# Side-chain swaps in a minibinder against a spider nerve growth factor receptor

The target was part of the high affinity nerve growth factor receptor from Araneoidea, a group of spiders. The binder was a helical miniprotein of 87 residues.

Target sequence: MLPIRWMAPESITYGKFSLESDVWAYGVVLWEIFTLGKQPYYGHSNDEVVKLILQGILLSPPENSPPFICALMAGCWKTEVKDRFTFPEVYDMISPHIPDSRLVATPSQEDSDLRMDNENYLLPTGVTVLT

Starting binder: SRSRRRRTRRRLRSVAFFLLGVSEARKLAASLLSEAGEPPPLEKVLRVIRKVAAEYADFKIDLLRRDGDGEGVRFVERLARRFEARR

Modelled complex:
């Protein structure tokens, strides 16, 4: 059985699997991480999930997620493939938020990473990732 | 028929890459979340999700290049056959 809860609308409707549908699935994995392992669409059957996805009803990022993580999820879950983020864009959106990156070639990126250092831990289940 | 065979191989490879990519990403997420009984530090989470994004793109490109050499095709086809038998 295909992993319906990780599938993009075009995969469900037309059986299209592509880099773009992989970006959608990556967004769902981000959601799993930031909810500390909740099941996507918990409480819904597979048939209900298909309807939710095709209606454009999206998973909600946890309320206390960093704003750029919320933006990543939203960009991964664009219905239209042309509007969806690509993996290089996702990579570039994450990089400024990592302190002490080995890819740091500019001082401004180091400043960004330092501001996020040690104060942005994910909280235990029930506080940061519920919702 | 040749055109149909090419489309079938493309679909098989695309489905197999999707299944492999989701499985690998979910394994990394599970490993990250199960460590030490504490929530993972945000920096570690960010390094993992960036690595996944990079590996997703590089892994697909590498498999397509090996497709010209035949190795990538055989690897993806083996994975896809396992999932085809799941009816």
């Amino acid at each position: 059985m295909l992993p319906i809860r990780w599938m993009a609308p075009e995969s469900i409707t037309y059986g299209k699997f592509s880099l773009e549908s992989d970006v959608w699935a990556y967004g769902v994995v981000l959601w799993e991480i930031f909810t500390l392992g909740k099941q996507p669409y918990y409480g819904h059957s597979n048939d209900e999930v298909v309807k939710l996805i095709l209606q454009g009803i999206l998973l909600s990022p946890p309320e206390n997620s960093p704003p750029f993580i919320c933006a990543l999820m939203a960009g991964c879950w664009k219905t239209e493939v042309k509007d969806r983020f690509t993996f290089p864009e996702v990579y570039d959106m994450i990089s400024p938020h990592i302190p002490d990156s080995r890819l740091v070639a500019t001082p401004s990126q180091e400043d960004s990473d330092l501001r996020m250092d040690n104060e942005n831990y994910l909280l235990p289940t029930g506080v940061t990732v519920l919702t | 028929s040749r055109s149909r065979r090419r489309r079938t191989r493309r679909r098989l490879r695309s489905v197999a890459f999707f299944l492999l990519g989701v499985s690998e990403a979910r394994k990394l997420a599970a490993s990250l979340l199960s460590e030490a009984g504490e929530p993972p530090p945000l920096e570690k989470v960010l390094r993992v999700i960036r690595k996944v994004a990079a590996e997703y793109a590089d892994f697909k490109i590498d498999l397509l290049r090996r497709d010209g050499d035949g190795e990538g095709v055989r690897f993806v086809e083996r994975l896809a056959r396992r999932f085809e038998a799941r009816r």

The site was a largely helical surface. A nonpolar stretch, including target residues W6, Y26, V29, L30, I33, F34, F87, Y91 and I94, was accompanied by the acidic D22 and E32 and by loops carrying P3, F17 and I98. The starting binder laid its first two helices across this surface.

All structures and changes in binding described here were computed, and none was measured. Each design was made from the best one so far, called the working design, and compared with it. Swaps always refer to binder residues.

## Design 1: F18M

Binder F18, in the first helix, lay against target P3, W6, M7, F17 and A25. Replacing it with methionine was predicted to weaken binding greatly. The variant had no reliable placement on the target, so its contacts could not be read. A broad, rigid ring probably spanned these five residues better than a slender chain could. F18 stayed.

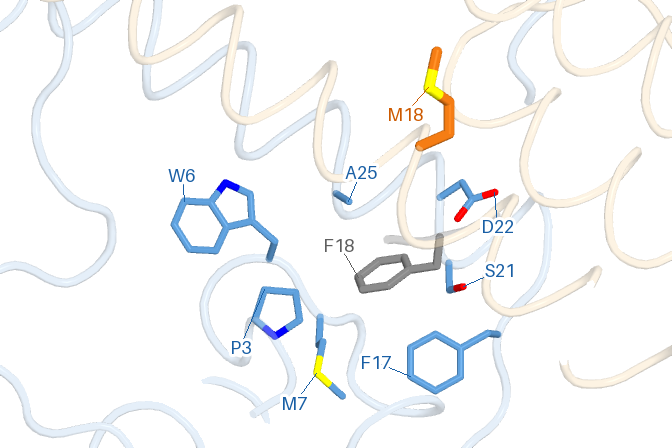
F18M overlaid near target P3, W6, M7, F17 and A25, with the old side chain gray, the new one orange and target residues blue. Here and below, any dashes link polar atoms that lie close in one sampled model; the text counts only contacts that most of the models share.

## Design 2: A25R, L46I and V52F

Binder A25, in the first helix, touched target V29. In the second helix, L46 met target F68, I94, H97 and I98, and V52 met target Y26. Together the three swaps were predicted to diminish binding sharply, and were discarded. No dependable complex emerged. Arginine and phenylalanine may have crowded places held by small residues, and isoleucine moved a branch toward the backbone, but no one swap could be blamed.

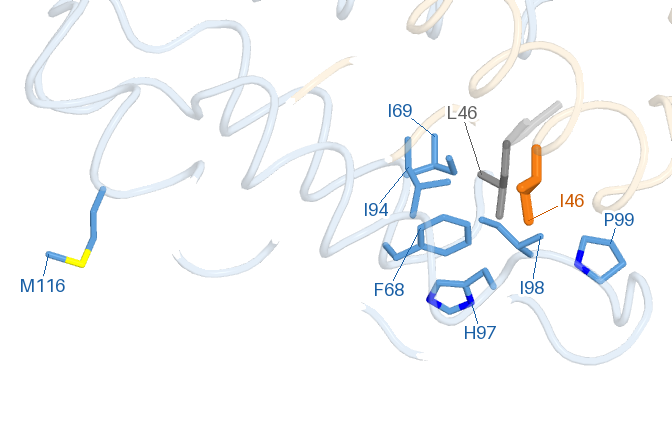
L46I beside target F68, I94, H97 and I98.

## Design 3: Y56M and D58S

Both positions lay in the second helix, where Y56 rested on target D22 and F87 and D58 had no lasting target contact. The pair was predicted to strengthen binding greatly, and this became the working design.

M56 kept both partners and added target Y26, while S58 stayed clear. The binder shifted, bringing its A57 onto target F87 and its F83 onto target F87 and P88, at the cost of a hydrogen bond from binder S14 to the backbone of target F17. Flexible methionine may have settled between the target's rings more easily than tyrosine, although removing the charge at 58 could also have mattered.

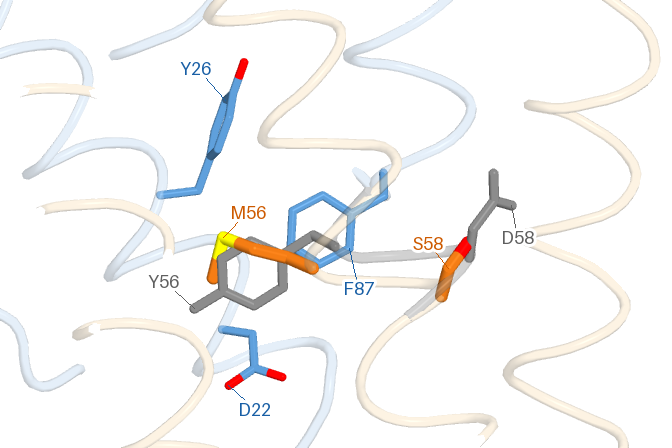
Y56M and D58S, shown with target D22, Y26 and F87.

## Design 4: E77A

Binder E77, in the third helix, made no persistent contact with the target. Changing it to alanine was predicted to weaken binding, so glutamate was retained. Alanine made no contact either, but the binder moved, parting its L32 from target I33 and its P39 and P40 from target P124 and L122 in the C-terminal tail. The contacts did not explain why it moved.

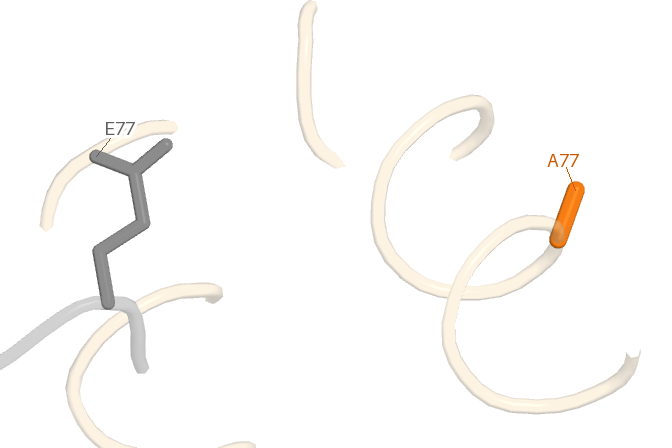
E77A in an overlay, with no target residue near enough to draw.

## Design 5: L42V and M56Y

Binder L42, early in the second helix, touched target F34 and N120 and shared a backbone hydrogen bond with the latter. M56 met target D22, Y26 and F87. The two swaps were predicted to diminish binding substantially and were dropped.

V42 lost steady contact with the target, and Y56 kept D22 and F87 but missed Y26. Valine was plausibly too short and tyrosine too stiff, though their effects could not be separated.

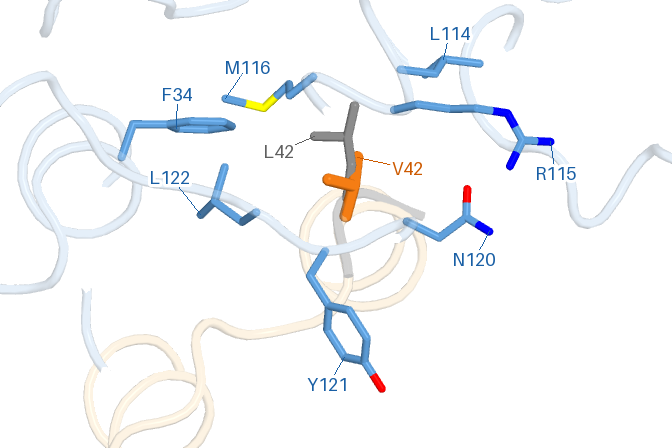
L42V near target F34, N120, Y121 and L122.

## Design 6: R50A

Binder R50, in the second helix, lay along target Y91, I94, S95 and I98 and hydrogen-bonded to S95. Cutting it back to alanine was predicted to leave binding essentially unchanged, and the working design kept arginine.

A50 only grazed target Y26, I94 and I98. Arginine's contacts may have done little more than repay the cost of immobilizing and partly desolvating a long, charged chain. Binder P39 and P40 also lost their tail contacts, suggesting that this loss alone did not account for design 4.

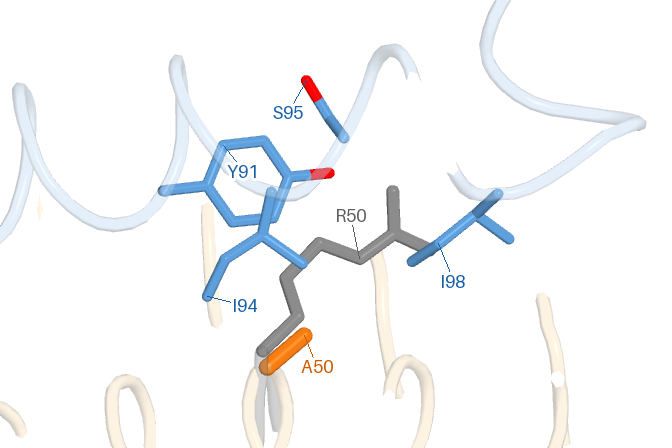
R50A with target Y91, I94, S95 and I98.

## Design 7: I49L

In the second helix, binder I49 sat against target L30 and I94, with its backbone hydrogen-bonded to target Y26. Its isomer leucine was predicted to weaken binding severely and was not adopted.

L49 preserved the hydrogen bond and the L30 contact, but met target Y26 and I33 in place of I94. Elsewhere, binder L46 gained target I94, R50 lost it, and A57 left target F87. With size and hydrophobicity nearly constant, the position of the branch was the likely cause: isoleucine's shape appeared to seat the helix better.

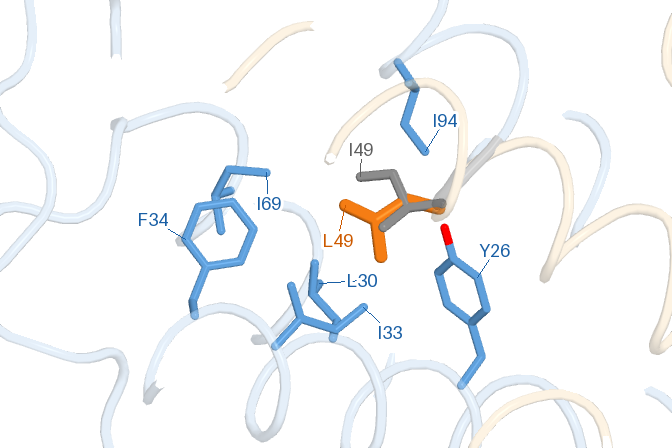
I49L among target Y26, L30, I33 and I94.

## Design 8: G21A, L42V and M56Y

Binder G21, in the first helix, had no steady partner on the target. L42 touched target F34 and N120, and M56 touched target D22, Y26 and F87. This combination was predicted to diminish binding greatly and was set aside.

The binder took up a different pose, with A21 against target Y26, F87 and Y91, V42 out of contact, and Y56 touching and hydrogen-bonding to D22 alone. The added methyl group did not rescue the pair from design 5, and its own effect remained unknown.

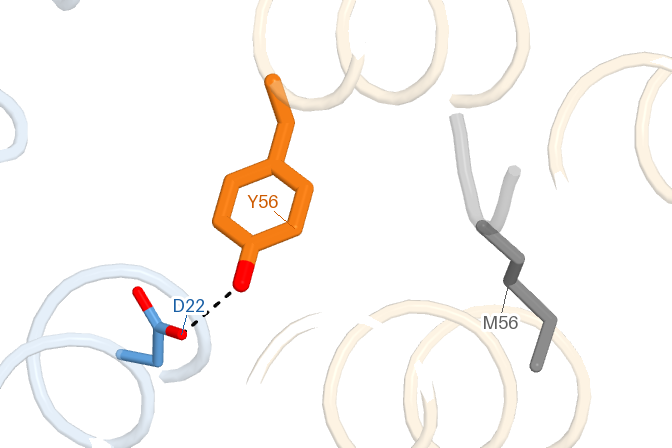
M56Y in an overlay with target D22.

## Design 9: M56A and L79I

Binder M56 bridged target D22, Y26 and F87, while L79, in the third helix, touched target P88. Swapping both was predicted to weaken binding markedly, so neither change was kept. The variant found no convincing pose. Alanine probably left a gap where methionine had been, but the altered branching at 79 may have contributed.

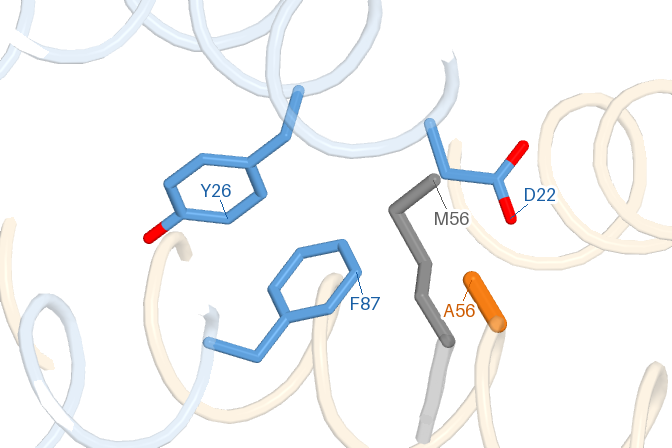
M56A overlaid near target D22, Y26 and F87.

## Design 10: R47Q

Binder R47, in the second helix, touched only target I98. With glutamine there, predicted binding was about the same, and the swap was not carried forward. Q47 still touched I98, although a shift took binder F83 off target F87 and P88. Either side chain could offer methylene groups to an isoleucine, so the charge seemed dispensable.

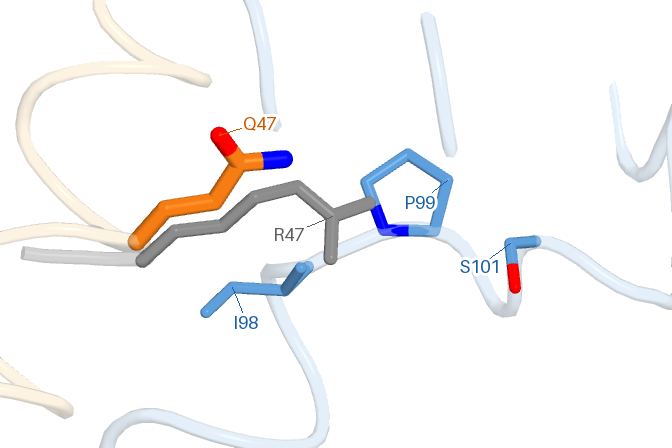
R47Q beside target I98, P99 and S101.

## Design 11: P41F

Binder P41, in the loop between the first two helices, rested on target Y121. Phenylalanine at this position was predicted to diminish binding drastically, and proline remained. The complex was too uncertain to show new contacts. Proline restricts the backbone, and may have held the turn into the second helix in a way that an aromatic residue could not.

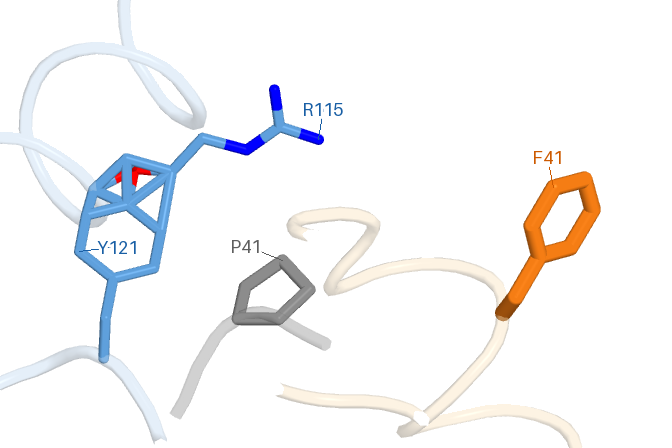
P41F overlaid near target R115 and Y121.

## Design 12: P39S and L46Q

Binder P39, in the same loop, met target L36, L122 and P124, and L46 met target F68, H97 and I98. These polar replacements were predicted to weaken binding greatly and were both dropped.

The binder lay differently on the target, and neither new residue held a contact. Serine and glutamine probably gained too little from largely nonpolar partners to offset leaving water, though either swap could have dominated.

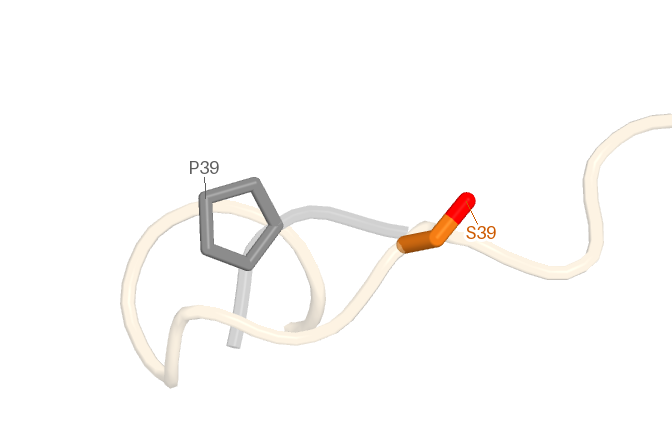
P39S in an overlay, with no target residue within drawing range.

## Design 13: M56F, K60H and R86L

Binder M56 touched target D22, Y26 and F87. Farther along the second helix, K60 lay on target L19 and formed a salt bridge with D22. R86, in the binder's C-terminal loop, touched target Y91 and paired with D92. The three swaps were predicted to boost binding, giving a new working design.

F56 added target A25 and V29 to the contacts at its position. H60 touched target S18 and L19 and hydrogen-bonded to D22, while L86 spread over target Y91, S95 and I98. Closer packing may have outweighed the two lost salt bridges, which often contribute little when exposed to water. This design alone could not apportion the gain.

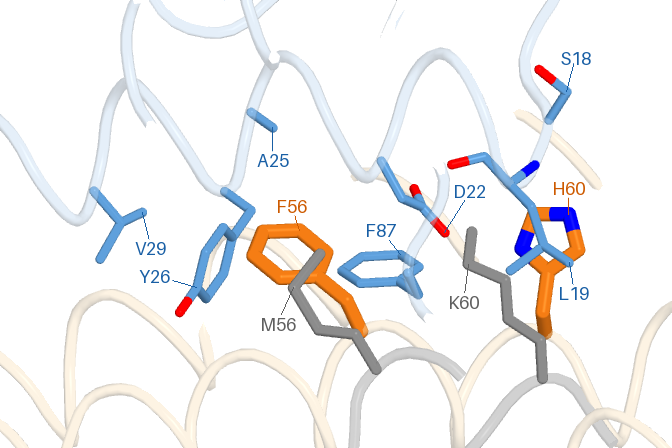
M56F and K60H with target S18, L19, D22, Y26 and F87.

## Design 14: F56M

Binder F56 contacted target D22, A25, Y26, V29 and F87. Returning it to methionine was predicted to strengthen binding, and this variant took over as the working design.

M56 touched only D22, A25 and Y26, but binder A57 regained target F87, H60 packed against target D22, and R50 met target I98. The slimmer chain apparently let its neighbors settle more closely. The reversal also implied that the gain in design 13 came from K60H, R86L or both.

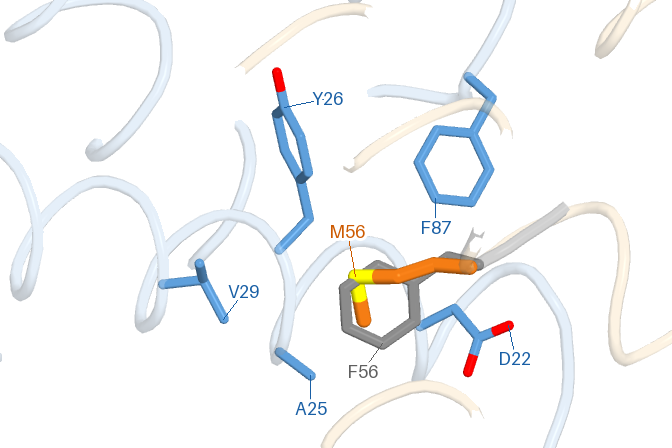
F56M among target D22, A25, Y26, V29 and F87.

## Design 15: L86I

Binder L86 covered target Y91, S95 and I98 from the C-terminal loop. Isoleucine was predicted to diminish binding sharply, so leucine stayed.

I86 held no lasting contact. Binder R82 also left target Y91, and although R50 moved onto it, binder L42 and V45 lost target P66 and I33. Branching next to the backbone probably kept isoleucine from reaching the patch as leucine did.

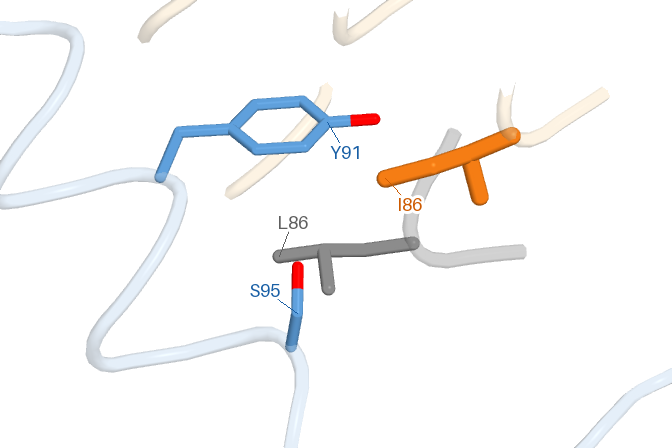
L86I in an overlay with target Y91 and S95.

## Design 16: V52I, L79Q and R87V

Binder V52 touched target Y26, L79 touched target F87 and P88, and the terminal R87 only brushed target P99 and D100. The set was predicted to weaken binding and was not kept.

I52 still met Y26, Q79 retained only P88, and V87 reached target Y91. Binder L42 and V45 again lost target P66 and I33. Polar glutamine may have suited target F87 poorly, but that swap was not tested alone.

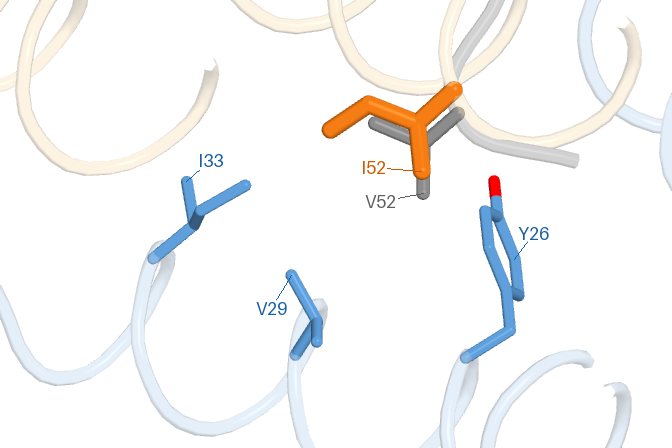
V52I in an overlay with target Y26, V29 and I33.

## Design 17: L86A

Binder L86, still lying across target Y91, S95 and I98, was shortened to alanine. This was predicted to weaken binding greatly, and the working design stood.

Like isoleucine, alanine made no steady contact, and binder R82 and V45 again lost target Y91 and I33. The two variants together suggested that nonpolar character was insufficient without leucine's reach and shape.

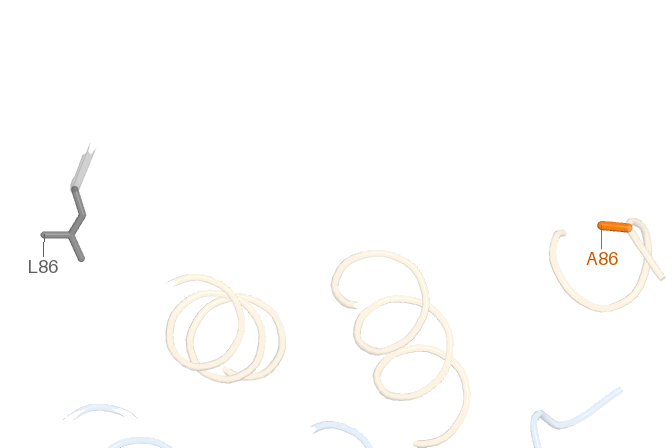
L86A in an overlay, with no target residue close enough to show.

## The resulting binder

Design 14 was the best overall. It differed from the start by Y56M, D58S, K60H and R86L, had a confidently modelled interface, and was predicted to bind much more strongly.

Final binder: SRSRRRRTRRRLRSVAFFLLGVSEARKLAASLLSEAGEPPPLEKVLRVIRKVAAEMASFHIDLLRRDGDGEGVRFVERLARRFEALR

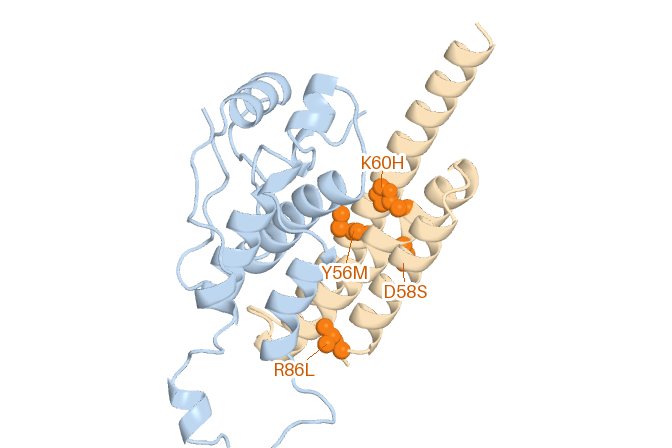
The final complex, with the target pale blue, the binder pale orange and side chains that differ from the start as orange spheres.

## What the target favored

The predictions favored nonpolar side chains of particular shapes. Single swaps supported phenylalanine at binder position 18 against target P3, M7 and F17, isoleucine at 49 against target L30 and I94, methionine at 56 beside target D22 and Y26, and leucine at 86 over target Y91, S95 and I98. They also supported keeping binder P41 and E77, though neither held a steady contact in the final complex.

Evidence from combined swaps, which was less direct, favored binder L42 near target F34, L46 near target F68 and I98, and L79 near target F87 and P88. Histidine at 60, hydrogen-bonded to target D22 and the backbone of S18, was favored only in company with L86. Binder positions 47 and 50 each tolerated the loss of arginine.

The predictions argued against treating leucine and isoleucine as interchangeable, shortening position 86 or placing an aromatic ring at 56, and more tentatively against polar residues at 39, 46 and 79. On this surface, a side chain's fit was a better guide to predicted binding than the number of residues it touched.